Reading a Binder Through Its Edits: A Minibinder on an IS200/IS605 Family Transposase

The surface at stake here is a patch of strands and loops on an IS200/IS605 family transposase, a type of enzyme that moves DNA elements through single-stranded intermediates. The strand part of the patch includes the target's His17, Val19, His62, His64, Phe66, Tyr108, Phe109, Val110 and Ser111. Beside it lie loops with a polar, partly charged character, built from Cys21 to Arg25, Asp61, and Thr105 to Ser107. The sequence shown may be one domain of the full protein.

Target sequence: MNKYRRTHTTVSLLNYHFVFCPRYRRKIFLRADVEERFKEWVQAVCKELQIQIIAIECDKDHTHLFLNALPSLSPADIMAKIKGVTSRKLREEFPHLAHLQSLWTRSYFVSTAGNVSSETIKRYVENQKKRN

The binder is a 94-residue minibinder that covers this patch with two elements. Its second strand runs alongside target residues Tyr108 to Ser111, and its first helix lies across the strands and reaches the loops.

Starting binder sequence: QVALVIEYGGYSETIEIVTFDDDDDDREDMIIMATAVFDFVLDILGDKKALDYDDKEVEDDDDNKLVVPFGDNGYVTFYFDPNGNLVEVELVDQ

Predicted starting complex, target first:
């Protein structure tokens, strides 16, 4: 029996740079425990979606996500899942957030960072933490 | 959909802003997102001038435009439509 084989198909991965923020300039990331749990929930979602996290950076009122994903997974799909899970879980886990109807803005910035290397992005994020 | 177009120091990139028609996003939240993107680009280019939104640093604000000082002599201008949606961001010279 002949085994079906595809050796010419190449699936390219895309580097995405996302930026989004809490509604109304809320500075939720001033609390290190909120930042820690946010990153852990992002990691859980990305594991489920087979997304490699290049870097995550949070600063008081916004976050950068640098993600490597399959082209079949749109930016909108990634944002819907990450925002949905993190909004729900953070509001469940932190009493000071529990009353909010939603945590994040609906809008977000997205760029394909194909002309910026993953290593450059990683150094950028690491250097932001040192500026504290 | 709005594009943030960066042409600076030989670097060229277009960044997509995804917004919604019945937008309940705050104008200042959009500015925070855009300034965070500019800070990333400037740091990569080796120009570490911070661009942090602060009402006290706004020099020239009218109905559809917000001008934020940047560095010694530069400005970033944010343009909004009449509904408050961000439609363009411009980095004006040094």
């Amino acid at each position: 029996m002949n085994k079906y084989r595809r050796t010419h198909t190449t699936v390219s991965l895309l580097n995405y740079h996302f930026v989004f923020c809490p509604r109304y300039r809320r500075k939720i990331f001033l609390r290190a425990d909120v930042e820690e749990r946010f990153k852990e929930w992002v990691q859980a979602v990305c594991k489920e979606l087979q997304i490699q996290i290049i870097a995550i950076e949070c600063d008081k009122d916004h976050t950068h996500l640098f993600l490597n994903a399959l082209p079949s997974l749109s930016p909108a799909d990634i944002m819907a899942k990450i925002k949905g899970v993190t909004s729900r879980k953070l509001r469940e886990e932190f009493p000071h957030l529990a009353h909010l109807q939603s945590l994040w803005t609906r809008s977000y910035f997205v760029s394909t960072a194909g002309n910026v290397s993953s290593e450059t992005i990683k150094r950028y994020v690491e250097n932001q933490k040192k500026r504290n | 959909q709005v594009a943030l177009v960066i042409e600076y120091g030989g670097y060229s990139e277009t960044i997509e802003i995804v917004t919604f028609d019945d937008d309940d996003d705050d104008r200042e939240d959009m500015i925070i997102m855009a300034t965070a993107v500019f800070d990333f680009v400037l740091d990569i280019l080796g120009d570490k001038k911070a661009l942090d939104y602060d009402d006290k640093e706004v020099e020239d604000d009218d109905d559809n435009k917000l001008v934020v000082p940047f560095g010694d002599n530069g400005y970033v201008t944010f343009y909004f439509d009449p509904n408050g949606n961000l439609v363009e961001v411009e980095l004006v010279d040094q």

In the starting model, binder residues Glu16 and Val18 pair backbone to backbone with target Val110 and Tyr108. Binder Ile15, Ile17, Met33 and Val37 all rest against target Phe109, while Glu28 forms a salt bridge with target Arg25.

Every structure here is modelled, and every verdict on binding is a prediction from a computed interface score, not a measurement. Each mutant is compared with the reference, meaning the best design so far. An edit is carried forward only if its mutant becomes the new reference.

The first mutant is Phe40Trp, on the binder's first helix. Phe40 sits among the target's His17, Phe66, Ile121 and Tyr124. In this binder, Phe40Trp is predicted to boost binding, and it becomes the reference. Trp40 keeps all four contacts and adds target Val116. The likely reason is size: a larger aromatic ring covers more of a pocket lined with greasy and aromatic side chains.

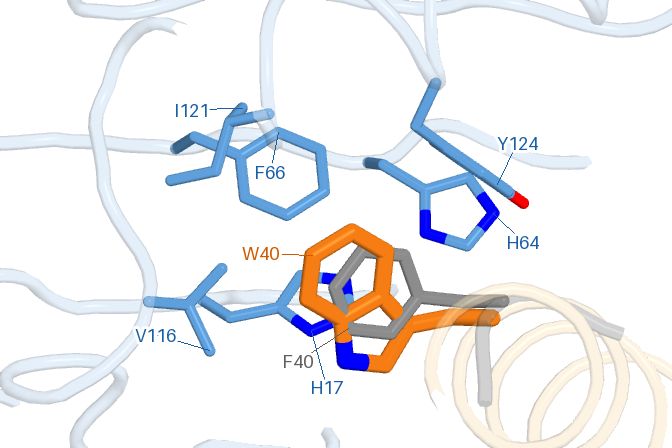
Close-up of Phe40Trp, with the old side chain in gray, the new one in orange and target residues His17, His64, Phe66, Val116, Ile121 and Tyr124 in blue. In every panel, a dashed line is a polar contact in that particular model; some don't hold up in repeat predictions, and the text doesn't count them.

Next comes Ala34Tyr, also on the first helix, where the small Ala34 rests against target Phe109. The predicted effect on binding is unfavorable, so the reference stays. Tyr34 makes no lasting contact with the target, although Glu16 and Thr19 of the binder pick up contacts with target Val110 and Ser107. Perhaps the bulky ring does not fit where a methyl group did.

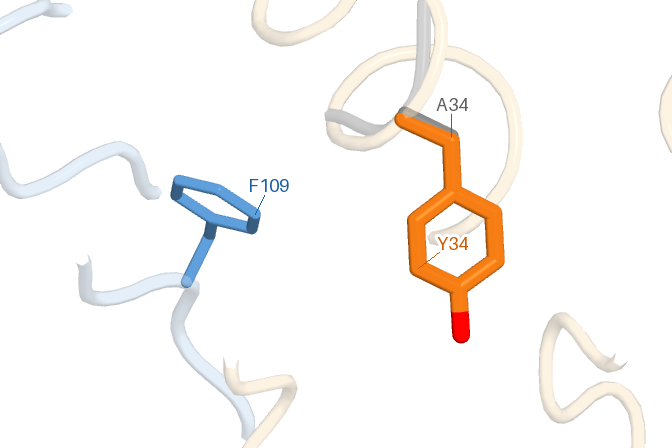
Close-up of Ala34Tyr, with target residue Phe109 drawn.

The Ile32Trp mutant changes a helix residue that lies against target Arg25, Asp61 and His62. The effect of Ile32Trp on binding is predicted to be negative, and the edit is dropped. Trp32 stays beside Arg25 and Asp61 and gains a hydrogen bond to Asp61, but it loses His62. The new hydrogen bond evidently does not make up the difference; the larger side chain may simply sit less well here.

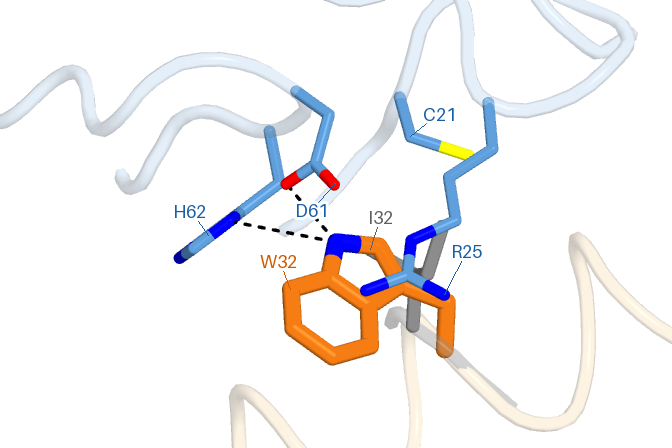
Close-up of Ile32Trp, with target residues Cys21, Arg25, Asp61 and His62 drawn.

The same position is then tested with Ile32Lys, which puts a positive charge where Ile32 touches target Arg25, Asp61 and His62. Basically, Ile32Lys is expected to push binding downward, and Ile32 remains. On paper the contacts look richer: Lys32 keeps all three neighbors and forms a salt bridge with target Asp61, while binder Asp29 gains one with target Arg25. The contact list therefore does not explain the loss. One possibility is that a positive charge is poorly placed so close to Arg25.

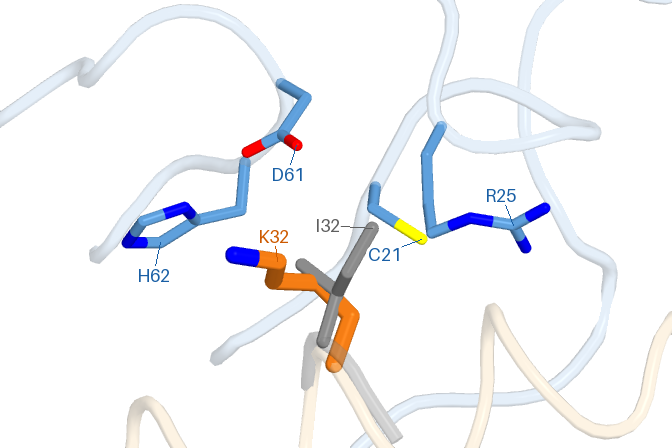
Close-up of Ile32Lys, with target residues Cys21, Arg25, Asp61 and His62 drawn.

Asp29Lys reverses a charge on the helix. In the reference, Asp29 touches target Cys21, Arg23, Tyr24 and Thr105, and its side chain hydrogen-bonds to the backbone of Tyr24 and Arg25. In this binder, Asp29Lys is predicted to reduce binding by a large margin, and it is not kept. The model no longer settles on a reliable placement against the target, so there are no new contacts to read. A positive side chain facing a loop with two arginines is a likely cause.

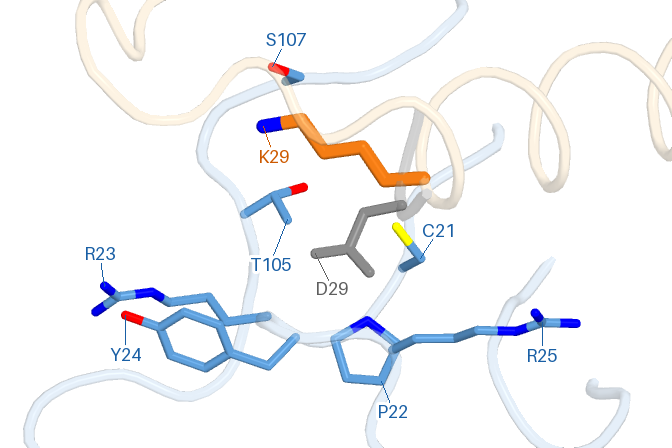
Close-up of Asp29Lys, with target residues Cys21, Pro22, Arg23, Tyr24, Arg25, Thr105 and Ser107 drawn.

Asp29Trp replaces the same acid, with the same set of loop contacts, by a large aromatic. The predicted effect on binding is strongly unfavorable, and the reference is unchanged. Again the model gives no dependable placement. Tryptophan brings bulk but no negative charge, which probably suits this arginine-bearing loop poorly.

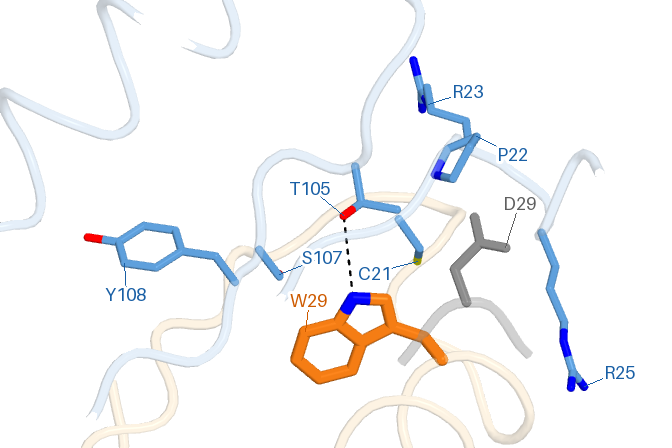
Close-up of Asp29Trp, with target residues Cys21, Pro22, Arg23, Arg25, Thr105, Ser107 and Tyr108 drawn.

Ala36Leu enlarges a small helix residue that sits against target His62. The effect of Ala36Leu on binding is predicted to be sharply negative, and Ala36 stays. The modelled complex loses its trustworthy arrangement, so individual contacts cannot be compared. The extra bulk may be too much for a spot where helix and target lie close together.

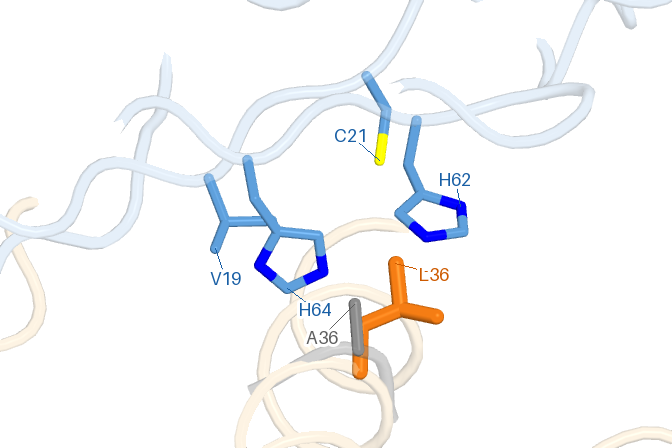
Close-up of Ala36Leu, with target residues Val19, Cys21, His62 and His64 drawn.

Phe20Glu moves to the loop after the second strand, where the aromatic Phe20 lies on target Arg106. Basically, Phe20Glu is expected to push binding downward, and the edit is not carried on. Glu20 still rests against Arg106, yet no salt bridge appears. The opposite charge seems not to repay the loss of a broad, greasy ring.

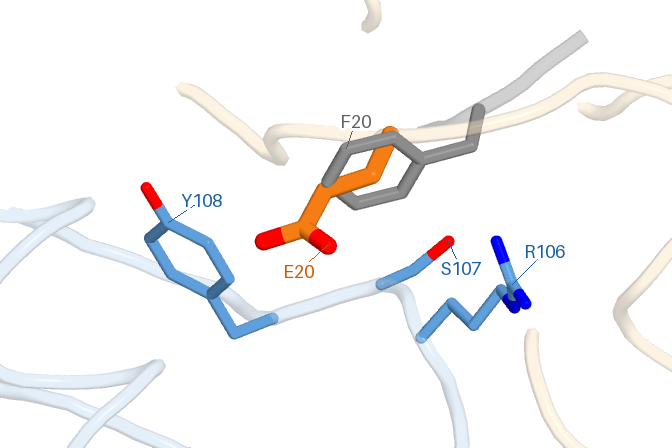
Close-up of Phe20Glu, with target residues Arg106, Ser107 and Tyr108 drawn.

Glu13Thr shortens a side chain on the second strand. Glu13 lies against target Ser111 and hydrogen-bonds to it. In this binder, Glu13Thr is predicted to reduce binding, and Glu13 is retained. Thr13 only grazes Ser111, the hydrogen bond is gone, and binder Met30 loses its contact with target Ser107. Threonine is probably too short to do glutamate's job here.

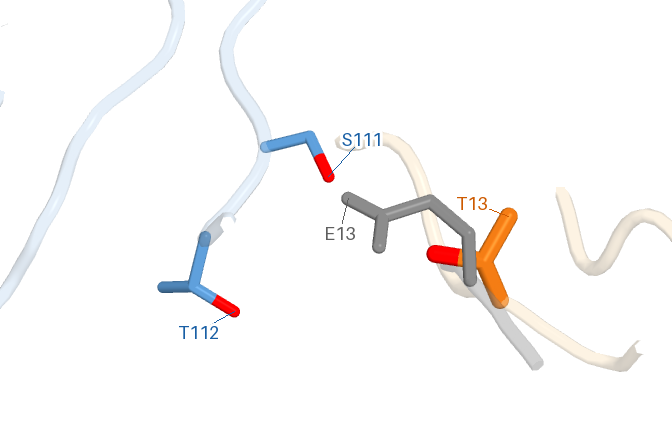
Close-up of Glu13Thr, with target residues Ser111 and Thr112 drawn.

Ile15Pro alters the middle of the same strand, where Ile15 covers target Phe109. The predicted effect on binding is heavily unfavorable, and the edit is discarded. No reliable arrangement of the two proteins emerges. Proline has no backbone N–H to offer and fits strands badly, so it may well disturb the strand that pairs with the target.

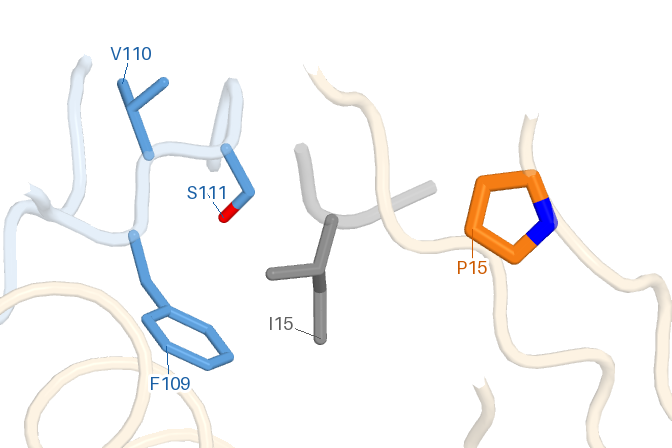
Close-up of Ile15Pro, with the mutant laid onto the earlier design's pose and target residues Phe109, Val110 and Ser111 drawn.

Ile17Asn swaps another greasy strand residue that rests on target Phe109 for a polar one. The effect of Ile17Asn on binding is predicted to be strongly negative, and Ile17 stays. The whole binder shifts in the model. Asn17 has only a glancing contact with target Val110, Ile15 leaves Phe109, and Val18 loses its backbone pairing with target Tyr108, though it now meets Phe109. A polar amide is likely a poor partner for an aromatic ring.

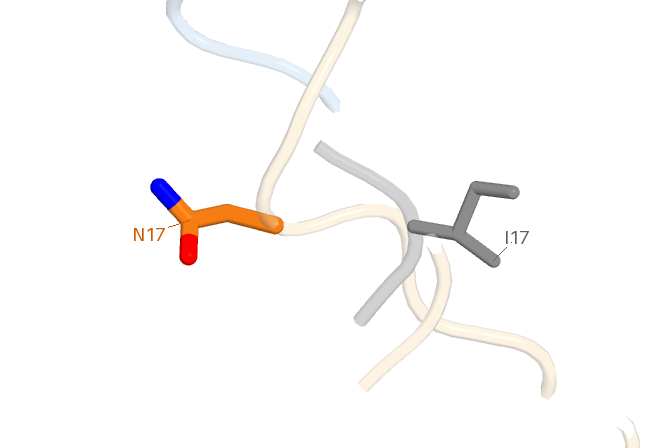
Close-up of Ile17Asn, with the old binder laid onto the new pose and no target residue near enough to be drawn.

Leu86Gln changes a loop residue that makes only slight contact with target Phe109. Basically, Leu86Gln is expected to push binding far downward, and the reference holds. Gln86 has no lasting contact with the target, and binder Asp25 loses its hydrogen bonds to target Arg106 and Ser107. Since Leu86 touched so little, the harm may be indirect, with a polar group replacing a greasy one that helps to support the loops.

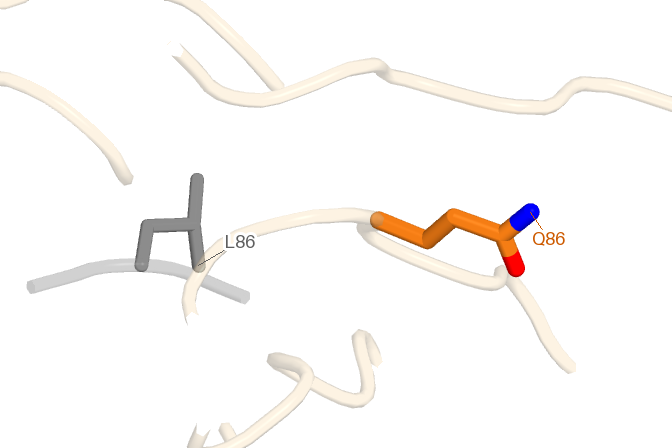
Close-up of Leu86Gln, with the old binder laid onto the new pose and no target residue near enough to be drawn.

Trp40Ile returns to the edited helix position, where Trp40 meets target His17, Phe66, Val116, Ile121 and Tyr124. In this binder, Trp40Ile is predicted to reduce binding greatly, and Trp40 stays. The model loses its dependable placement. Isoleucine is greasy but smaller and not aromatic, so it probably leaves much of this pocket unfilled.

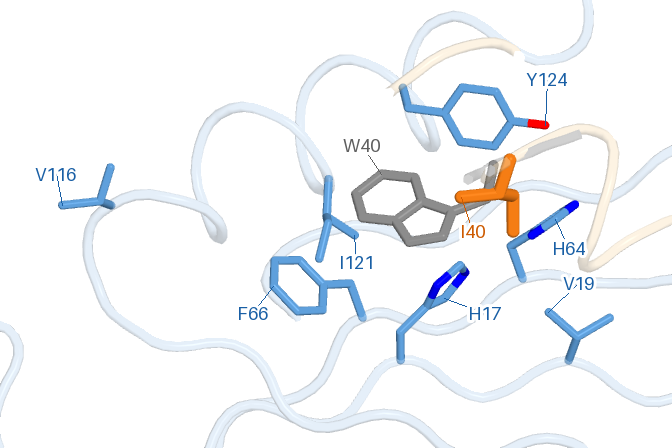
Close-up of Trp40Ile, with target residues His17, Val19, His64, Phe66, Val116, Ile121 and Tyr124 drawn.

Asp29Glu is the gentlest change at position 29: it keeps the negative charge and adds one carbon to a side chain that touches target Cys21, Arg23, Tyr24 and Thr105 and bonds to the backbone of Tyr24 and Arg25. The predicted effect on binding is again strongly unfavorable, and Asp29 remains. Most local contacts survive, including those hydrogen bonds, but binder Trp40 loses target Val116 and Ile121. The contacts only partly explain so large a drop; the longer side chain may push the helix slightly out of place.

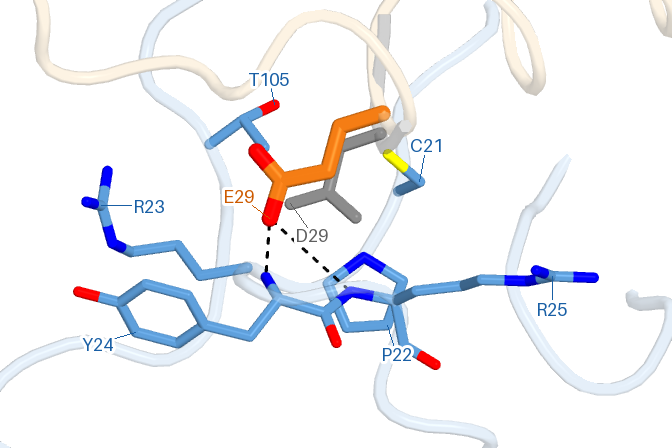
Close-up of Asp29Glu, with target residues Cys21, Pro22, Arg23, Tyr24, Arg25 and Thr105 drawn.

Ile15Tyr revisits the strand residue that covers target Phe109, this time with an aromatic side chain. The effect of Ile15Tyr on binding is predicted to be strongly positive, and the mutant, which also carries Trp40, becomes the reference. Tyr15 keeps Phe109 and adds target Ser111, while binder Leu4 also reaches Phe109. Two contacts vanish elsewhere: Ile32 with His62, and Trp40 with Ile121. A plausible reason is that the larger aromatic side chain covers Phe109 better and can also sit beside a polar serine.

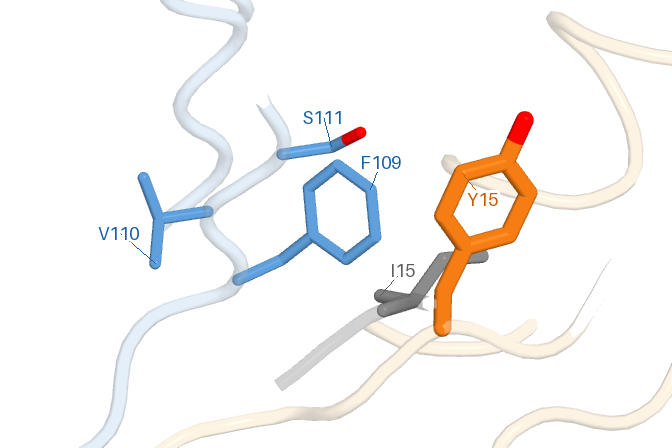
Close-up of Ile15Tyr, with target residues Phe109, Val110 and Ser111 drawn.

Glu13Ile follows, on this new reference, in which Glu13 no longer holds a lasting contact with the target. Basically, Glu13Ile is expected to push binding far downward, and Glu13 is kept. Ile13 brushes target Ser111 and Val116, the backbone of Thr14 hydrogen-bonds to Ser111, and Tyr15 now contacts and hydrogen-bonds to target His17, while Met33 loses Tyr108. With more contacts gained than lost, the list does not account for the result.

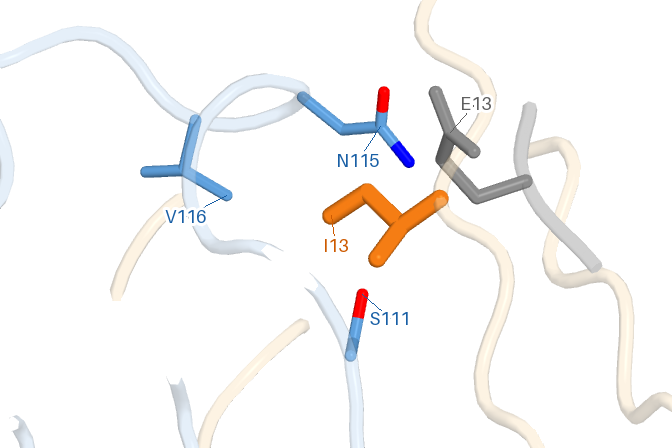
Close-up of Glu13Ile, with target residues Ser111, Asn115 and Val116 drawn.

Glu16Gln removes a charge from a strand residue that lightly meets target Phe109 and Val110. In this binder, Glu16Gln is not predicted to alter binding noticeably, and the reference is unchanged. Gln16 makes the same light contacts. The two side chains are nearly the same size, and the charge seems to matter little here.

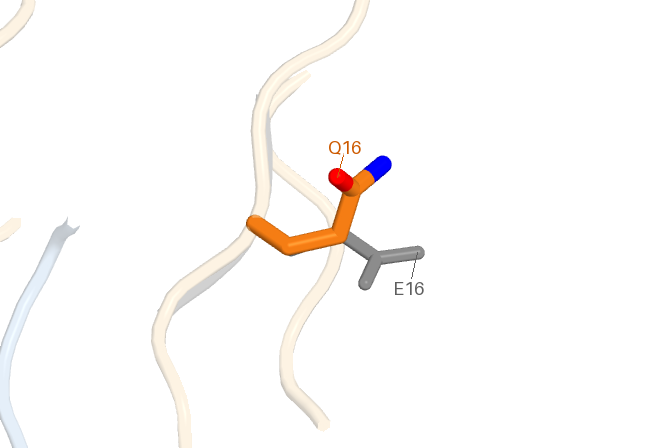
Close-up of Glu16Gln, with no target residue near enough to be drawn.

The best design is therefore Phe40Trp/Ile15Tyr, predicted to bind far better than the starting binder.

Final binder sequence: QVALVIEYGGYSETYEIVTFDDDDDDREDMIIMATAVFDWVLDILGDKKALDYDDKEVEDDDDNKLVVPFGDNGYVTFYFDPNGNLVEVELVDQ

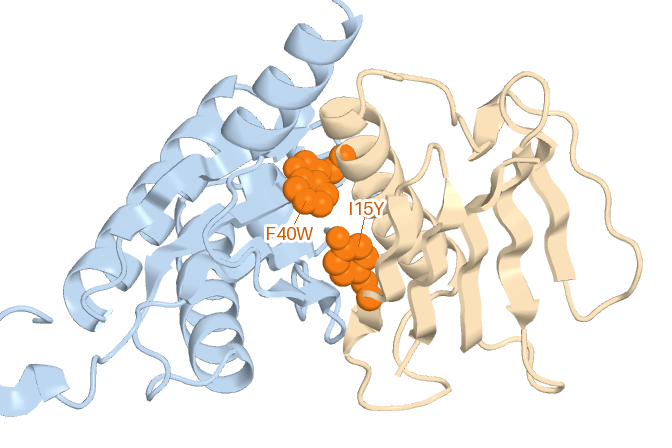
The whole final complex, with the target in pale blue, the binder in pale orange and the side chains that differ from the start, Trp40 and Tyr15, as orange spheres.

Taken together, the predictions favor a binder that meets this target's strands with greasy and aromatic side chains and its loops with well-placed acids. Target Phe109 is the center of the strand patch. Position 15 favors a large aromatic there, with tyrosine ahead of isoleucine and proline to be avoided, and position 17 favors isoleucine over a polar asparagine. Position 40 favors tryptophan, which in the final model lies against target His17, His64 and Phe66; phenylalanine is weaker, and isoleucine, tested against tryptophan, is much worse.

At the loops, position 29 wants aspartate specifically. Lysine, tryptophan and even glutamate are all predicted to be far worse, so both the charge and the short length appear to count. Asp25, never edited itself, forms a salt bridge with target Arg23 and hydrogen bonds around Arg106 and Ser107 in the final model, and is sensibly left alone. Position 20 favors phenylalanine over glutamate beside Arg106.

Where the helix runs close to the target, small residues are favored: alanine at 34 and 36 does better than the larger side chains tried. Isoleucine at 32 does better than tryptophan or lysine, even though both form new polar contacts with target Asp61, a reminder that an added bond need not mean a better predicted binder. Glutamate at 13 and leucine at 86 are best kept, though the reasons are less clear. Position 16 accepts glutamate or glutamine equally, which makes it a place with some freedom rather than one that carries the interface.